The target was the DNA-directed RNA polymerase sigma-70 factor.

Target sequence: MSKDLLENIADDILVYKIVETKNQHLFGILYDRYAHAVYNKCLSFVEEQEEAQDMTHDIFVKLFVKLKTYQSKSKFSTWLYSFTYNFCVNHIQRKIKEERKNYSVTDDLIDNYNDELIDDKEIFELKIEKLTQSLKELDVEDKSILLMKYQDEFSIKEISDTLEIGESATKMRLNRAKNRLLKIYNAL

Starting binder sequence: MSKRLIGLLAFLLVILFQARGDEEREKSIAEFAKMLKEAIKEHPEIKTEEEAEALFREVLEKWREERR

Predicted structure:
């Protein structure tokens, strides 16, 4: 089988073959597909390159054992990212937890519509800088749910399955995460 | 488009590019932000979060196609 054909087979087929044969070369192909994406997600939580690399390694070591539990109920990427998010949150919670993040009293976000026109480019770029800093300050659980919903486009059901909570509770936590982000944003 | 919806689009952009490398993050954000700002100007009729999110996905798909 040519190397190109093997590198292009669908995730579900590749995973099935890895589980059936325990072939480390096939697992290496899966690693090559996803290591960069998994690393970037880890870096969202720890921001230090060496720690994110170590977390990525640990995720894939654990994945090799857990791969047999993938049942094709979702895309493999969704399942892997769910696995990754759970690992990252647990990793942060195991470390000595930082309690330096401040929670401002929540006012509902009310945009004030000014009569004065402001260049959308300038306002947009300012918002980007403040939002970037706000995400760095957000609690790990709130950051995780926002990333699942908006970066990886998880459905409410997929987030619910990942967090093992009801869909109503998922919607409440998602709204809470957005409000807490906006509180941090407005404090900057 | 309202300032609240523009804020939502800025949020979606930042969350999309969270944790990219320093140089690549700035470059990717700048490229996508330019495309998104142009799309915002072309769609003043958008008034709901669902419509704004749909615009974001459309711009994202175009941006991804250009990177192939």
């Amino acid at each position: 089988m040519s190397k190109d054909l093997l590198e292009n087979i669908a995730d579900d087929i590749l995973v099935y073959k890895i589980v059936e044969t325990k072939n480390q070369h096939l697992f290496g192909i899966l690693y090559d597909r996803y290591a960069h994406a998994v690393y970037n997600k880890c870096l969202s939580f720890v921001e230090e390159q060496e720690e994110a690399q170590d977390m990525t390694h640990d995720i894939f070591v654990k994945l090799f054992v857990k791969l047999k539990t993938y049942q094709s109920k979702s895309k493999f990427s969704t399942w892997l990212y769910s696995f990754t998010y759970n690992f990252c949150v647990n990793h942060i919670q195991r470390k000595i937890k930082e309690e330096r993040k401040n929670y401002s009293v929540t006012d509902d976000l009310i945009d004030n519509y000014n009569d004065e026109l402001i260049d959308d480019k300038e306002i947009f770029e300012l918002k980007i800088e403040k939002l970037t800093q706000s995400l760095k300050e957000l609690d790990v659980e709130d950051k995780s749910i926002l990333l699942m919903k908006y970066q990886d486009e998880f459905s409410i059901k997929e987030i619910s399955d990942t967090l093992e909570i009801g869909e109503s509770a998922t919607k409440m936590r998602l709204n809470r995460a957005k409000n807490r982000l906006l509180k941090i944003y407005n404090a900057l | 488009m309202s300032k609240r919806l523009i804020g939502l689009l800025a949020f979606l952009l930042v969350i999309l590019f969270q944790a990219r490398g320093d140089e690549e993050r700035e470059k990717s954000i700048a490229e996508f932000a330019k495309m998104l700002k142009e799309a915002i100007k072309e769609h003043p009729e958008i008034k709901t979060e669902e419509e704004a999110e749909a615009l974001f996905r459309e711009v994202l798909e175009k941006w991804r196609e250009e990177r192939r």

Every structure, and every verdict on whether a mutation raised, lowered or preserved binding, was computed rather than measured.

The first round put phenylalanine in place of Val14, in the binder's first helix. Computationally, this variant bound less well than the starting design, which remained the reference, the best design so far. The valine had sat among the target's Ile128, Leu131, Thr132 and Leu135, whereas the variant could not be placed on the target with confidence. That largely hydrophobic pocket probably had no room for an aromatic ring.

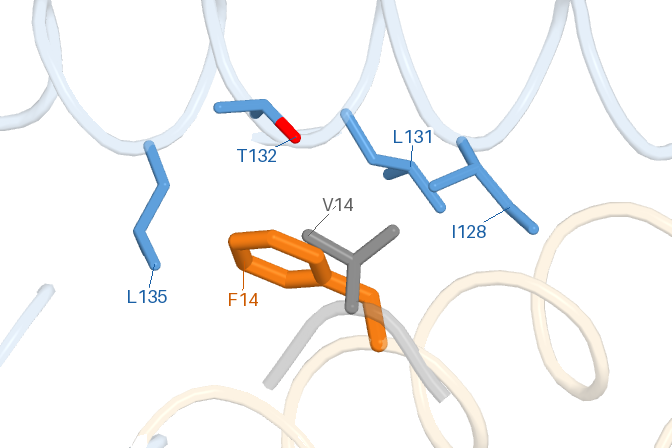
Phenylalanine (orange) in place of the binder's Val14 (gray), with the target's Ile128, Leu131, Thr132 and Leu135 in blue. Dashes in these pictures mark polar contacts in a single prediction; the description keeps to bonds found in a majority of the models.

With threonine in place of Leu16, further along the same helix, the binder was predicted to bind far better, and this became the reference. The leucine had only grazed the target's Gln151, while the threonine was joined to it by a backbone hydrogen bond. Elsewhere, the binder's Lys3 settled against the target's Asp120 in a salt bridge. Since the hydrogen bond involved the backbone, the smaller, more polar side chain may have helped indirectly, by letting this end of the helix seat more closely.

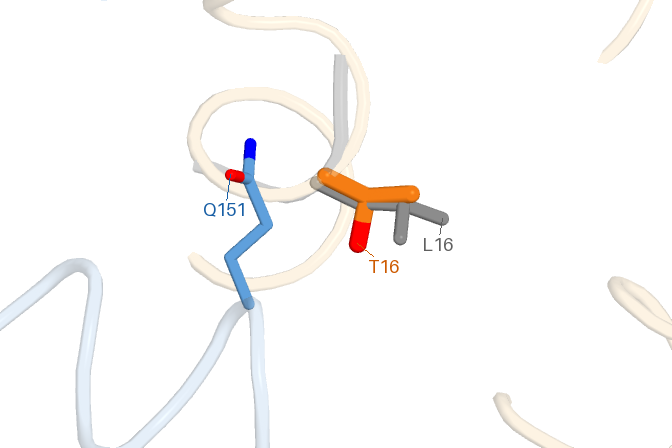
Threonine in place of the binder's Leu16, beside the target's Gln151.

Serine in place of Ala33, in the binder's second helix, was expected to come out ahead of the reference if tested, and it was carried forward along with Thr16. The alanine had rested on the target's Phe124; the serine only brushed Phe124, Glu125 and Ile128. The binder's Arg25 gained a hydrogen bond to the target's Thr132, but the Lys3 salt bridge went, and the binder's Val14 and Leu36 left the target's Leu135 and Phe124, respectively. This mixed exchange did not readily explain the gain.

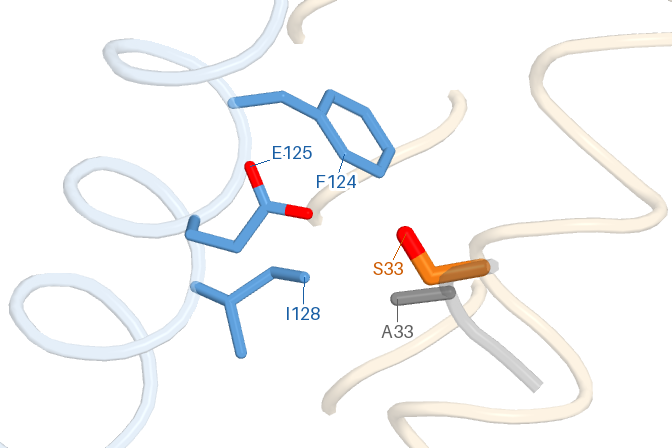
Serine in place of the binder's Ala33, with the target's Phe124, Glu125 and Ile128.

The binder carrying tyrosine in place of Ser33 compared unfavorably with the reference in computed binding. The ring did reach the target's Phe124, but the binder's Lys37 lost both its packing on that residue and its salt bridge to the target's Glu125, and the binder's Ile29 came off the target's Ile128. The bulky side chain seemed to make its own contact at the expense of its neighbors along the helix.

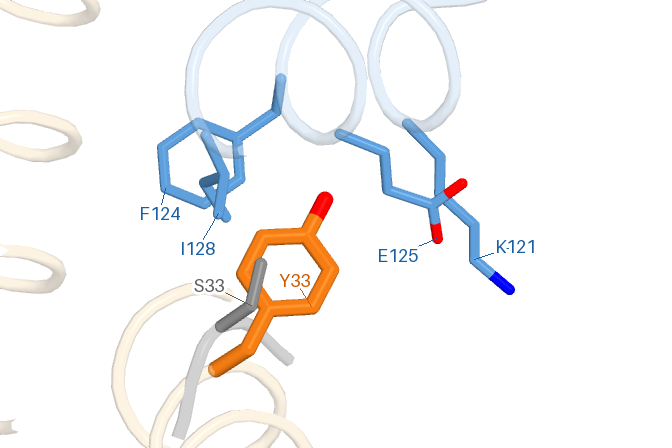
Tyrosine in place of the binder's Ser33, with the target's Lys121, Phe124, Glu125 and Ile128.

With methionine in place of Val14, the binder was predicted to bind far worse. In the reference, the valine lay against the target's Ile128, Leu131 and Thr132; with methionine, no reliable binding arrangement emerged. Methionine is hydrophobic and more flexible than phenylalanine, so the two results together suggested that this pocket needed a short, compact side chain and that hydrophobicity alone was not enough.

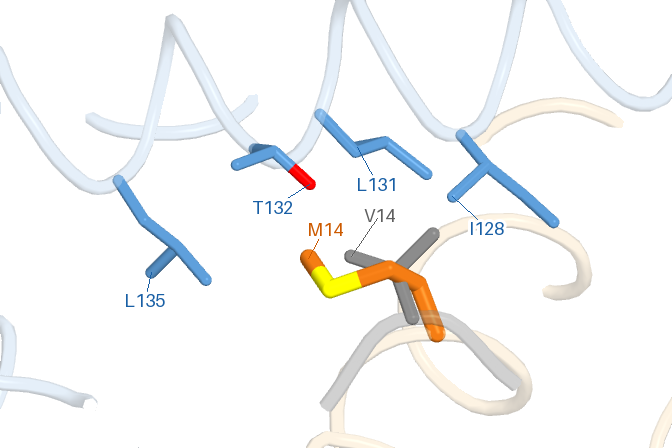
Methionine in place of the binder's Val14, with the target's Ile128, Leu131, Thr132 and Leu135.

Leucine in place of Arg25, in the binder's second helix, was expected to fall far behind the reference in a test. The arginine had donated a hydrogen bond to the target's Thr132, which a leucine side chain cannot do, and the leucine found no lasting partner. The binder also shifted on the target, its Ala19 leaving the target's Asn40 and its Ile29 leaving the target's Ile128.

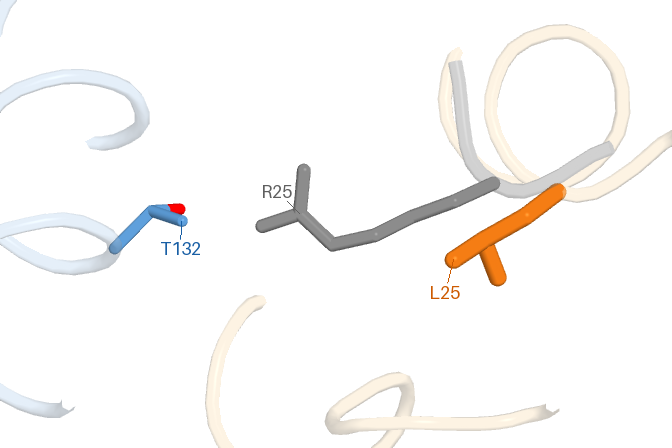
Leucine in place of the binder's Arg25, with the target's Thr132.

The next round put threonine in place of Ile6, early in the binder's first helix. Computationally, the variant bound far less well than the reference. The isoleucine had leaned on the target's Phe124, and without it the binder's placement became uncertain. Threonine keeps the branching of isoleucine but is shorter and polar, so the likely cost was the loss of hydrophobic cover for that ring.

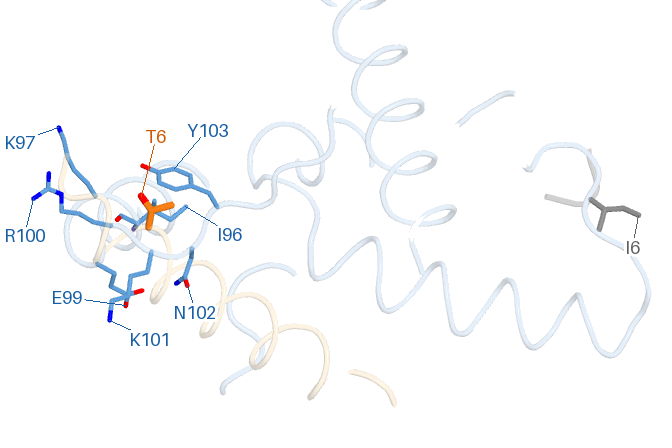
Threonine in place of the binder's Ile6, with the variant laid onto the reference's pose and the target's Ile96, Lys97 and Glu99 through Tyr103 drawn.

With serine in place of Arg25, the binder was predicted to bind worse. Serine can form hydrogen bonds but was presumably too short to reach the target's Thr132, and it held no stable contact. The binder's Val14 regained the target's Leu135, while its Ile29 again lost the target's Ile128. Neither a hydrophobic nor a small polar residue had matched arginine, which hinted that a long polar side chain helped keep the second helix seated.

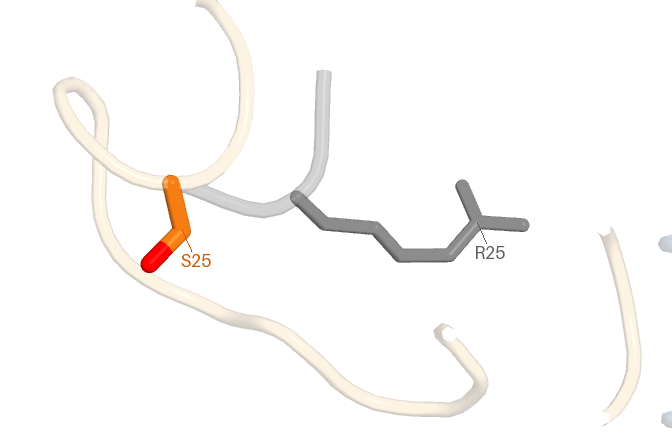
Serine in place of the binder's Arg25, with the earlier binder laid onto the new pose and no target residue near enough to draw.

Arginine in place of Glu49, in the binder's third helix, was expected to come out far behind the reference. The glutamate had made no consistent contact with the target. The arginine formed a hydrogen bond to the target's Tyr150, but brought its positive charge close to the target's Lys178. The binder's Arg25 and Ile29 also let go of the target's Thr132 and Ile128, respectively. Repulsion and a loosened second helix probably outweighed the new bond.

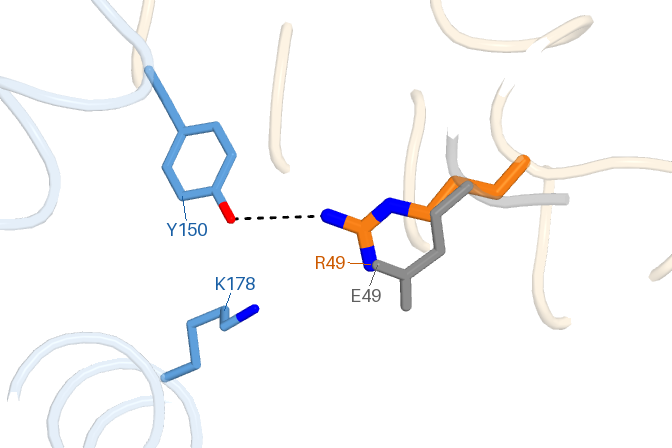
Arginine in place of the binder's Glu49, with the target's Tyr150 and Lys178.

The binder carrying isoleucine in place of Leu12, in its first helix, compared very unfavorably with the reference in modelled binding. Both isomers lay against the target's Tyr150, but the binder as a whole moved. Its Arg4 gained a hydrogen bond to the target's Asn179, and its Leu8 and Leu36 met the target's Lys178 and Phe124. In exchange, its Leu13, Ile15 and Gln18 lost the target's Ile128, Leu135 and Leu147, respectively. Branching nearer the backbone may have displaced the helix, trading central hydrophobic packing for contacts at the edge.

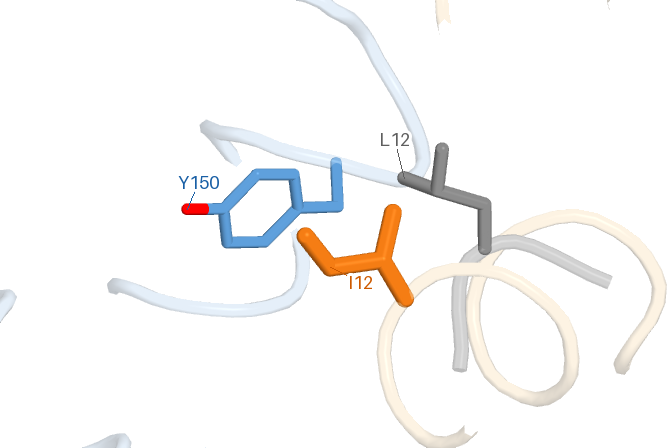
Isoleucine in place of the binder's Leu12, beside the target's Tyr150.

With alanine in place of Leu13, the binder was predicted to bind far worse. The leucine had spanned the target's Phe124 and Ile128, whereas the alanine's methyl group scarcely reached Ile128. The hydrogen bond from the binder's Arg25 to the target's Thr132 disappeared too. Shortening this side chain most likely left a gap in the hydrophobic part of the interface.

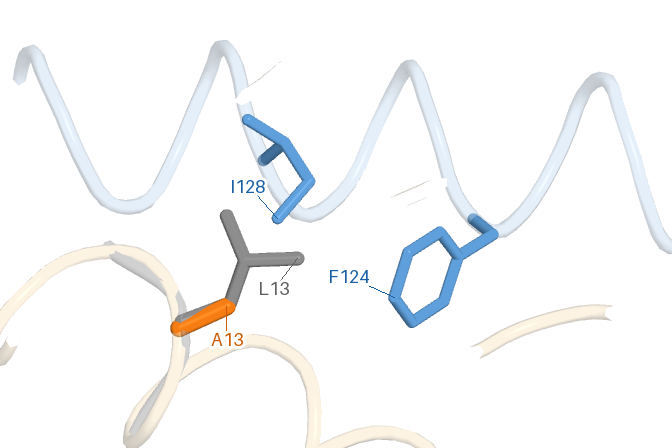
Alanine in place of the binder's Leu13, with the target's Phe124 and Ile128.

Isoleucine in place of Lys37, in the binder's second helix, was expected to trail the reference if tested. Lysine has a hydrocarbon stem and a charged tip, and here it had both lain against the target's Phe124 and formed a salt bridge with Glu125. Isoleucine kept the Phe124 contact and added one with the target's Lys121, but that apparently did not make up for the lost charge pair.

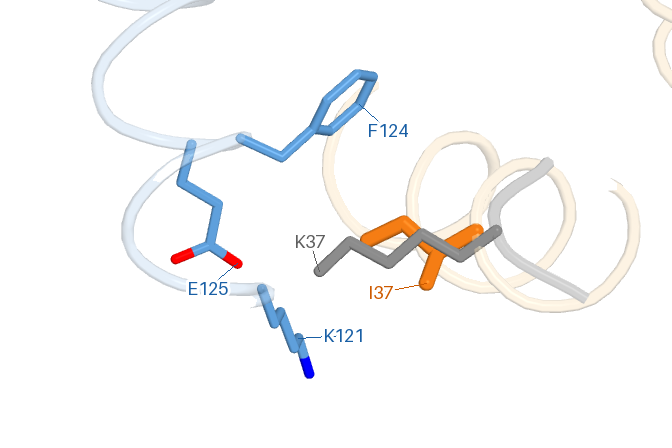
Isoleucine in place of the binder's Lys37, with the target's Lys121, Phe124 and Glu125.

Another round put leucine in place of Ser33, and computationally this binder bound less well than the reference. Where the serine had only skimmed the surface, the leucine pressed on the target's Phe124 and Ile128. The binder's Ile6 picked up the target's Lys127, but its Leu13 lost Phe124. As with tyrosine, a larger residue here appeared to compete with side chains already serving that patch.

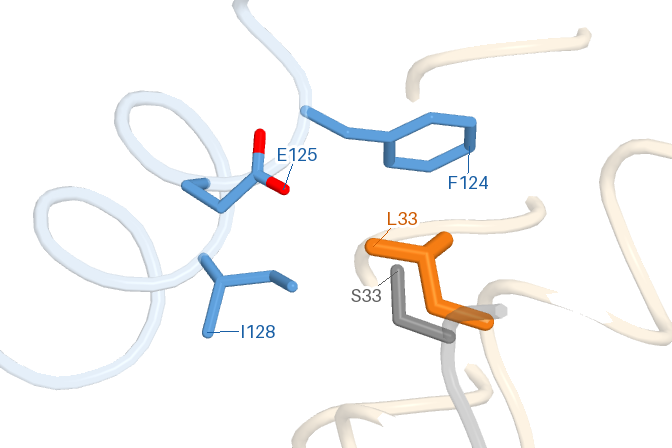
Leucine in place of the binder's Ser33, with the target's Phe124, Glu125 and Ile128.

With methionine in place of Ile6, the binder was predicted to bind worse. Methionine rested on the target's Phe124 just as isoleucine had, so the contacts did not account for the difference; a more flexible chain may simply cost more to hold still. The penalty was milder than with threonine, consistent with a preference for a hydrophobic residue here.

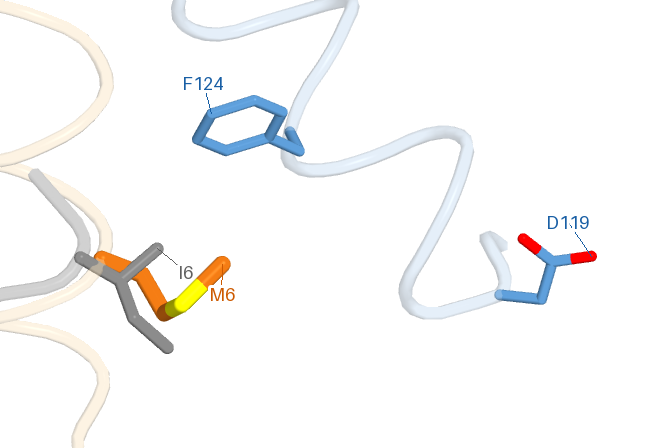
Methionine in place of the binder's Ile6, with the target's Asp119 and Phe124.

Tryptophan in place of Leu13 was expected to leave the binder far behind the reference. The tryptophan kept the leucine's contact with the target's Ile128 but not the one with Phe124. The binder's Val14 and Arg25 both lost the target's Thr132, and its Ile29 lost Ile128. The large ring probably wedged the surfaces apart, and taken with the alanine result it pointed to a space of about leucine's size.

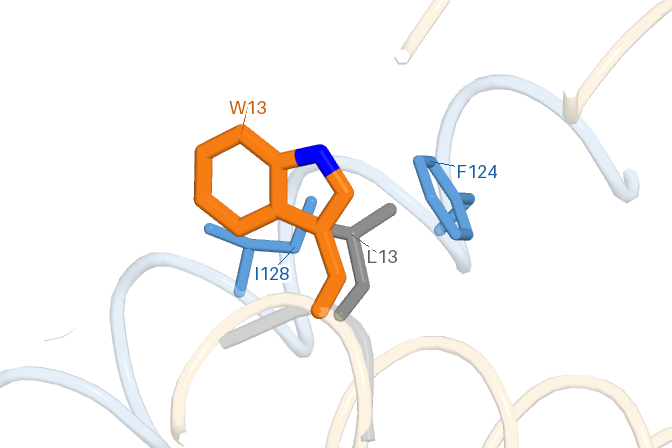
Tryptophan in place of the binder's Leu13, with the target's Phe124 and Ile128.

Next came glycine in place of Ala19, in the loop after the binder's first helix. Computationally, it bound better than the reference and replaced it, keeping Thr16 and Ser33. The alanine had rested on the target's Asn40; the glycine instead made a backbone hydrogen bond with the target's Ser44. The binder's neighboring Gln18 gained packing on the target's Leu135 and a backbone hydrogen bond with Gln151, and its Ile6 reached the target's Lys127. Glycine's backbone freedom plausibly let the loop fit more closely. The bond from the binder's Arg25 to the target's Thr132 was lost, so that bond alone was unlikely to explain arginine's earlier advantage.

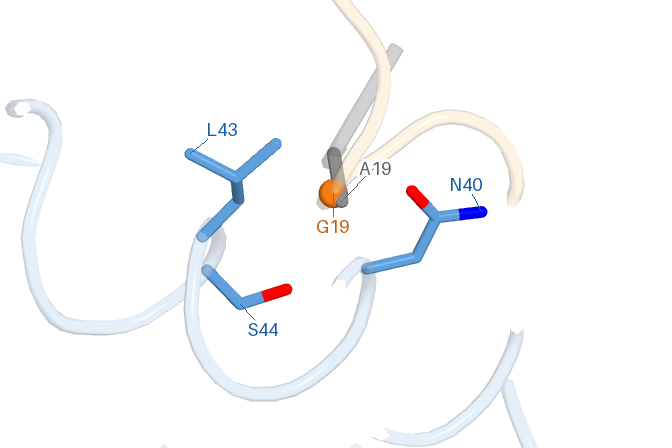
Glycine in place of the binder's Ala19, with the target's Asn40, Leu43 and Ser44.

With alanine in place of Ser33, restoring the starting residue, the binder was predicted to bind about equally well, and the reference kept its serine. The serine had lightly touched the target's Phe124 and Ile128. The alanine sat against Phe124, while the binder's Arg25 came near the like charge of the target's Lys136, and these effects may have cancelled. Serine's earlier edge thus seemed to depend on the rest of the design, with small size the steadier preference.

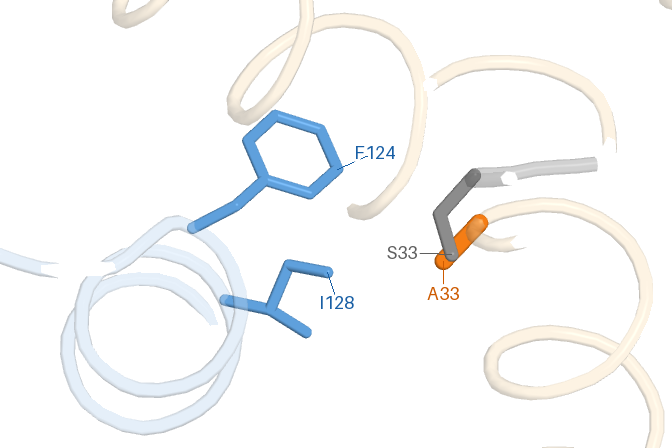
Alanine in place of the binder's Ser33, with the target's Phe124 and Ile128.

Methionine in place of Lys37 was expected to put the binder behind the reference if tested. Methionine resembles lysine's unbranched stem, and it preserved the packing on the target's Phe124, but it could not form the salt bridge with Glu125. Together with the isoleucine result, this suggested that the positive charge itself mattered.

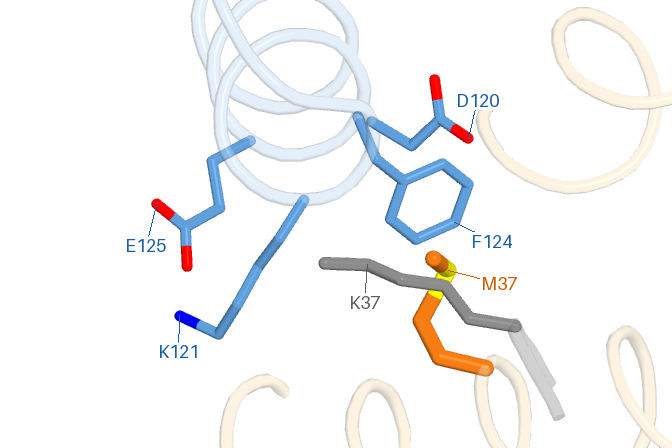
Methionine in place of the binder's Lys37, with the target's Asp120, Lys121, Phe124 and Glu125.

The best design of the series carried threonine in place of Leu16, glycine in place of Ala19 and serine in place of Ala33. It was predicted to bind far better than the starting design, and its interface was modelled with confidence.

Final binder sequence: MSKRLIGLLAFLLVITFQGRGDEEREKSIAEFSKMLKEAIKEHPEIKTEEEAEALFREVLEKWREERR

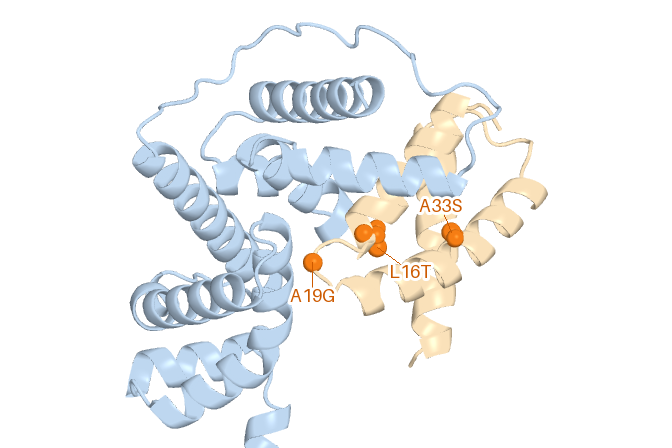
The whole final complex, with the target in pale blue, the binder in pale orange and the side chains that differ from the start as orange spheres.

Against this target, the predictions favored a first helix with closely fitted hydrophobic side chains. The binder's Ile6, Ala10 and Leu13 covered the target's Phe124, and its Val14 filled the pocket formed by the target's Ile128, Leu131, Thr132 and Leu135. Its Phe11, Leu12 and Ile15 gathered around the target's Tyr150, with Phe11 and Ile15 also reaching nearby leucines. Size and shape both appeared to count: isoleucine at position 6, leucine at 12 and 13, and valine at 14 outranked every replacement tried, even an isomer. At the end of that helix and in the loop, the predictions favored threonine at 16 and glycine at 19, which together with Gln18 made backbone hydrogen bonds with the target's Gln151 and Ser44.

On the binder's second helix, they favored a long, polar arginine at 25, a small serine or alanine at 33, and a lysine at 37 able to touch the target's Phe124 while pairing with Glu125. The binder's Ile29 lay on the target's Ile128, and every variant that lost this contact ranked lower. From the third helix, the binder's Arg57 formed a salt bridge with the target's Glu153 and a hydrogen bond to the backbone of Tyr150, though no round tested its contribution. The predictions argued against extra bulk at binder positions 13, 14 and 33, a very short side chain at 13, a polar or more flexible one at 6, loss of the charge at 37, and a positive charge at 49 near the target's Lys178. Overall, they favored keeping the central packing intact over adding new contacts at its expense.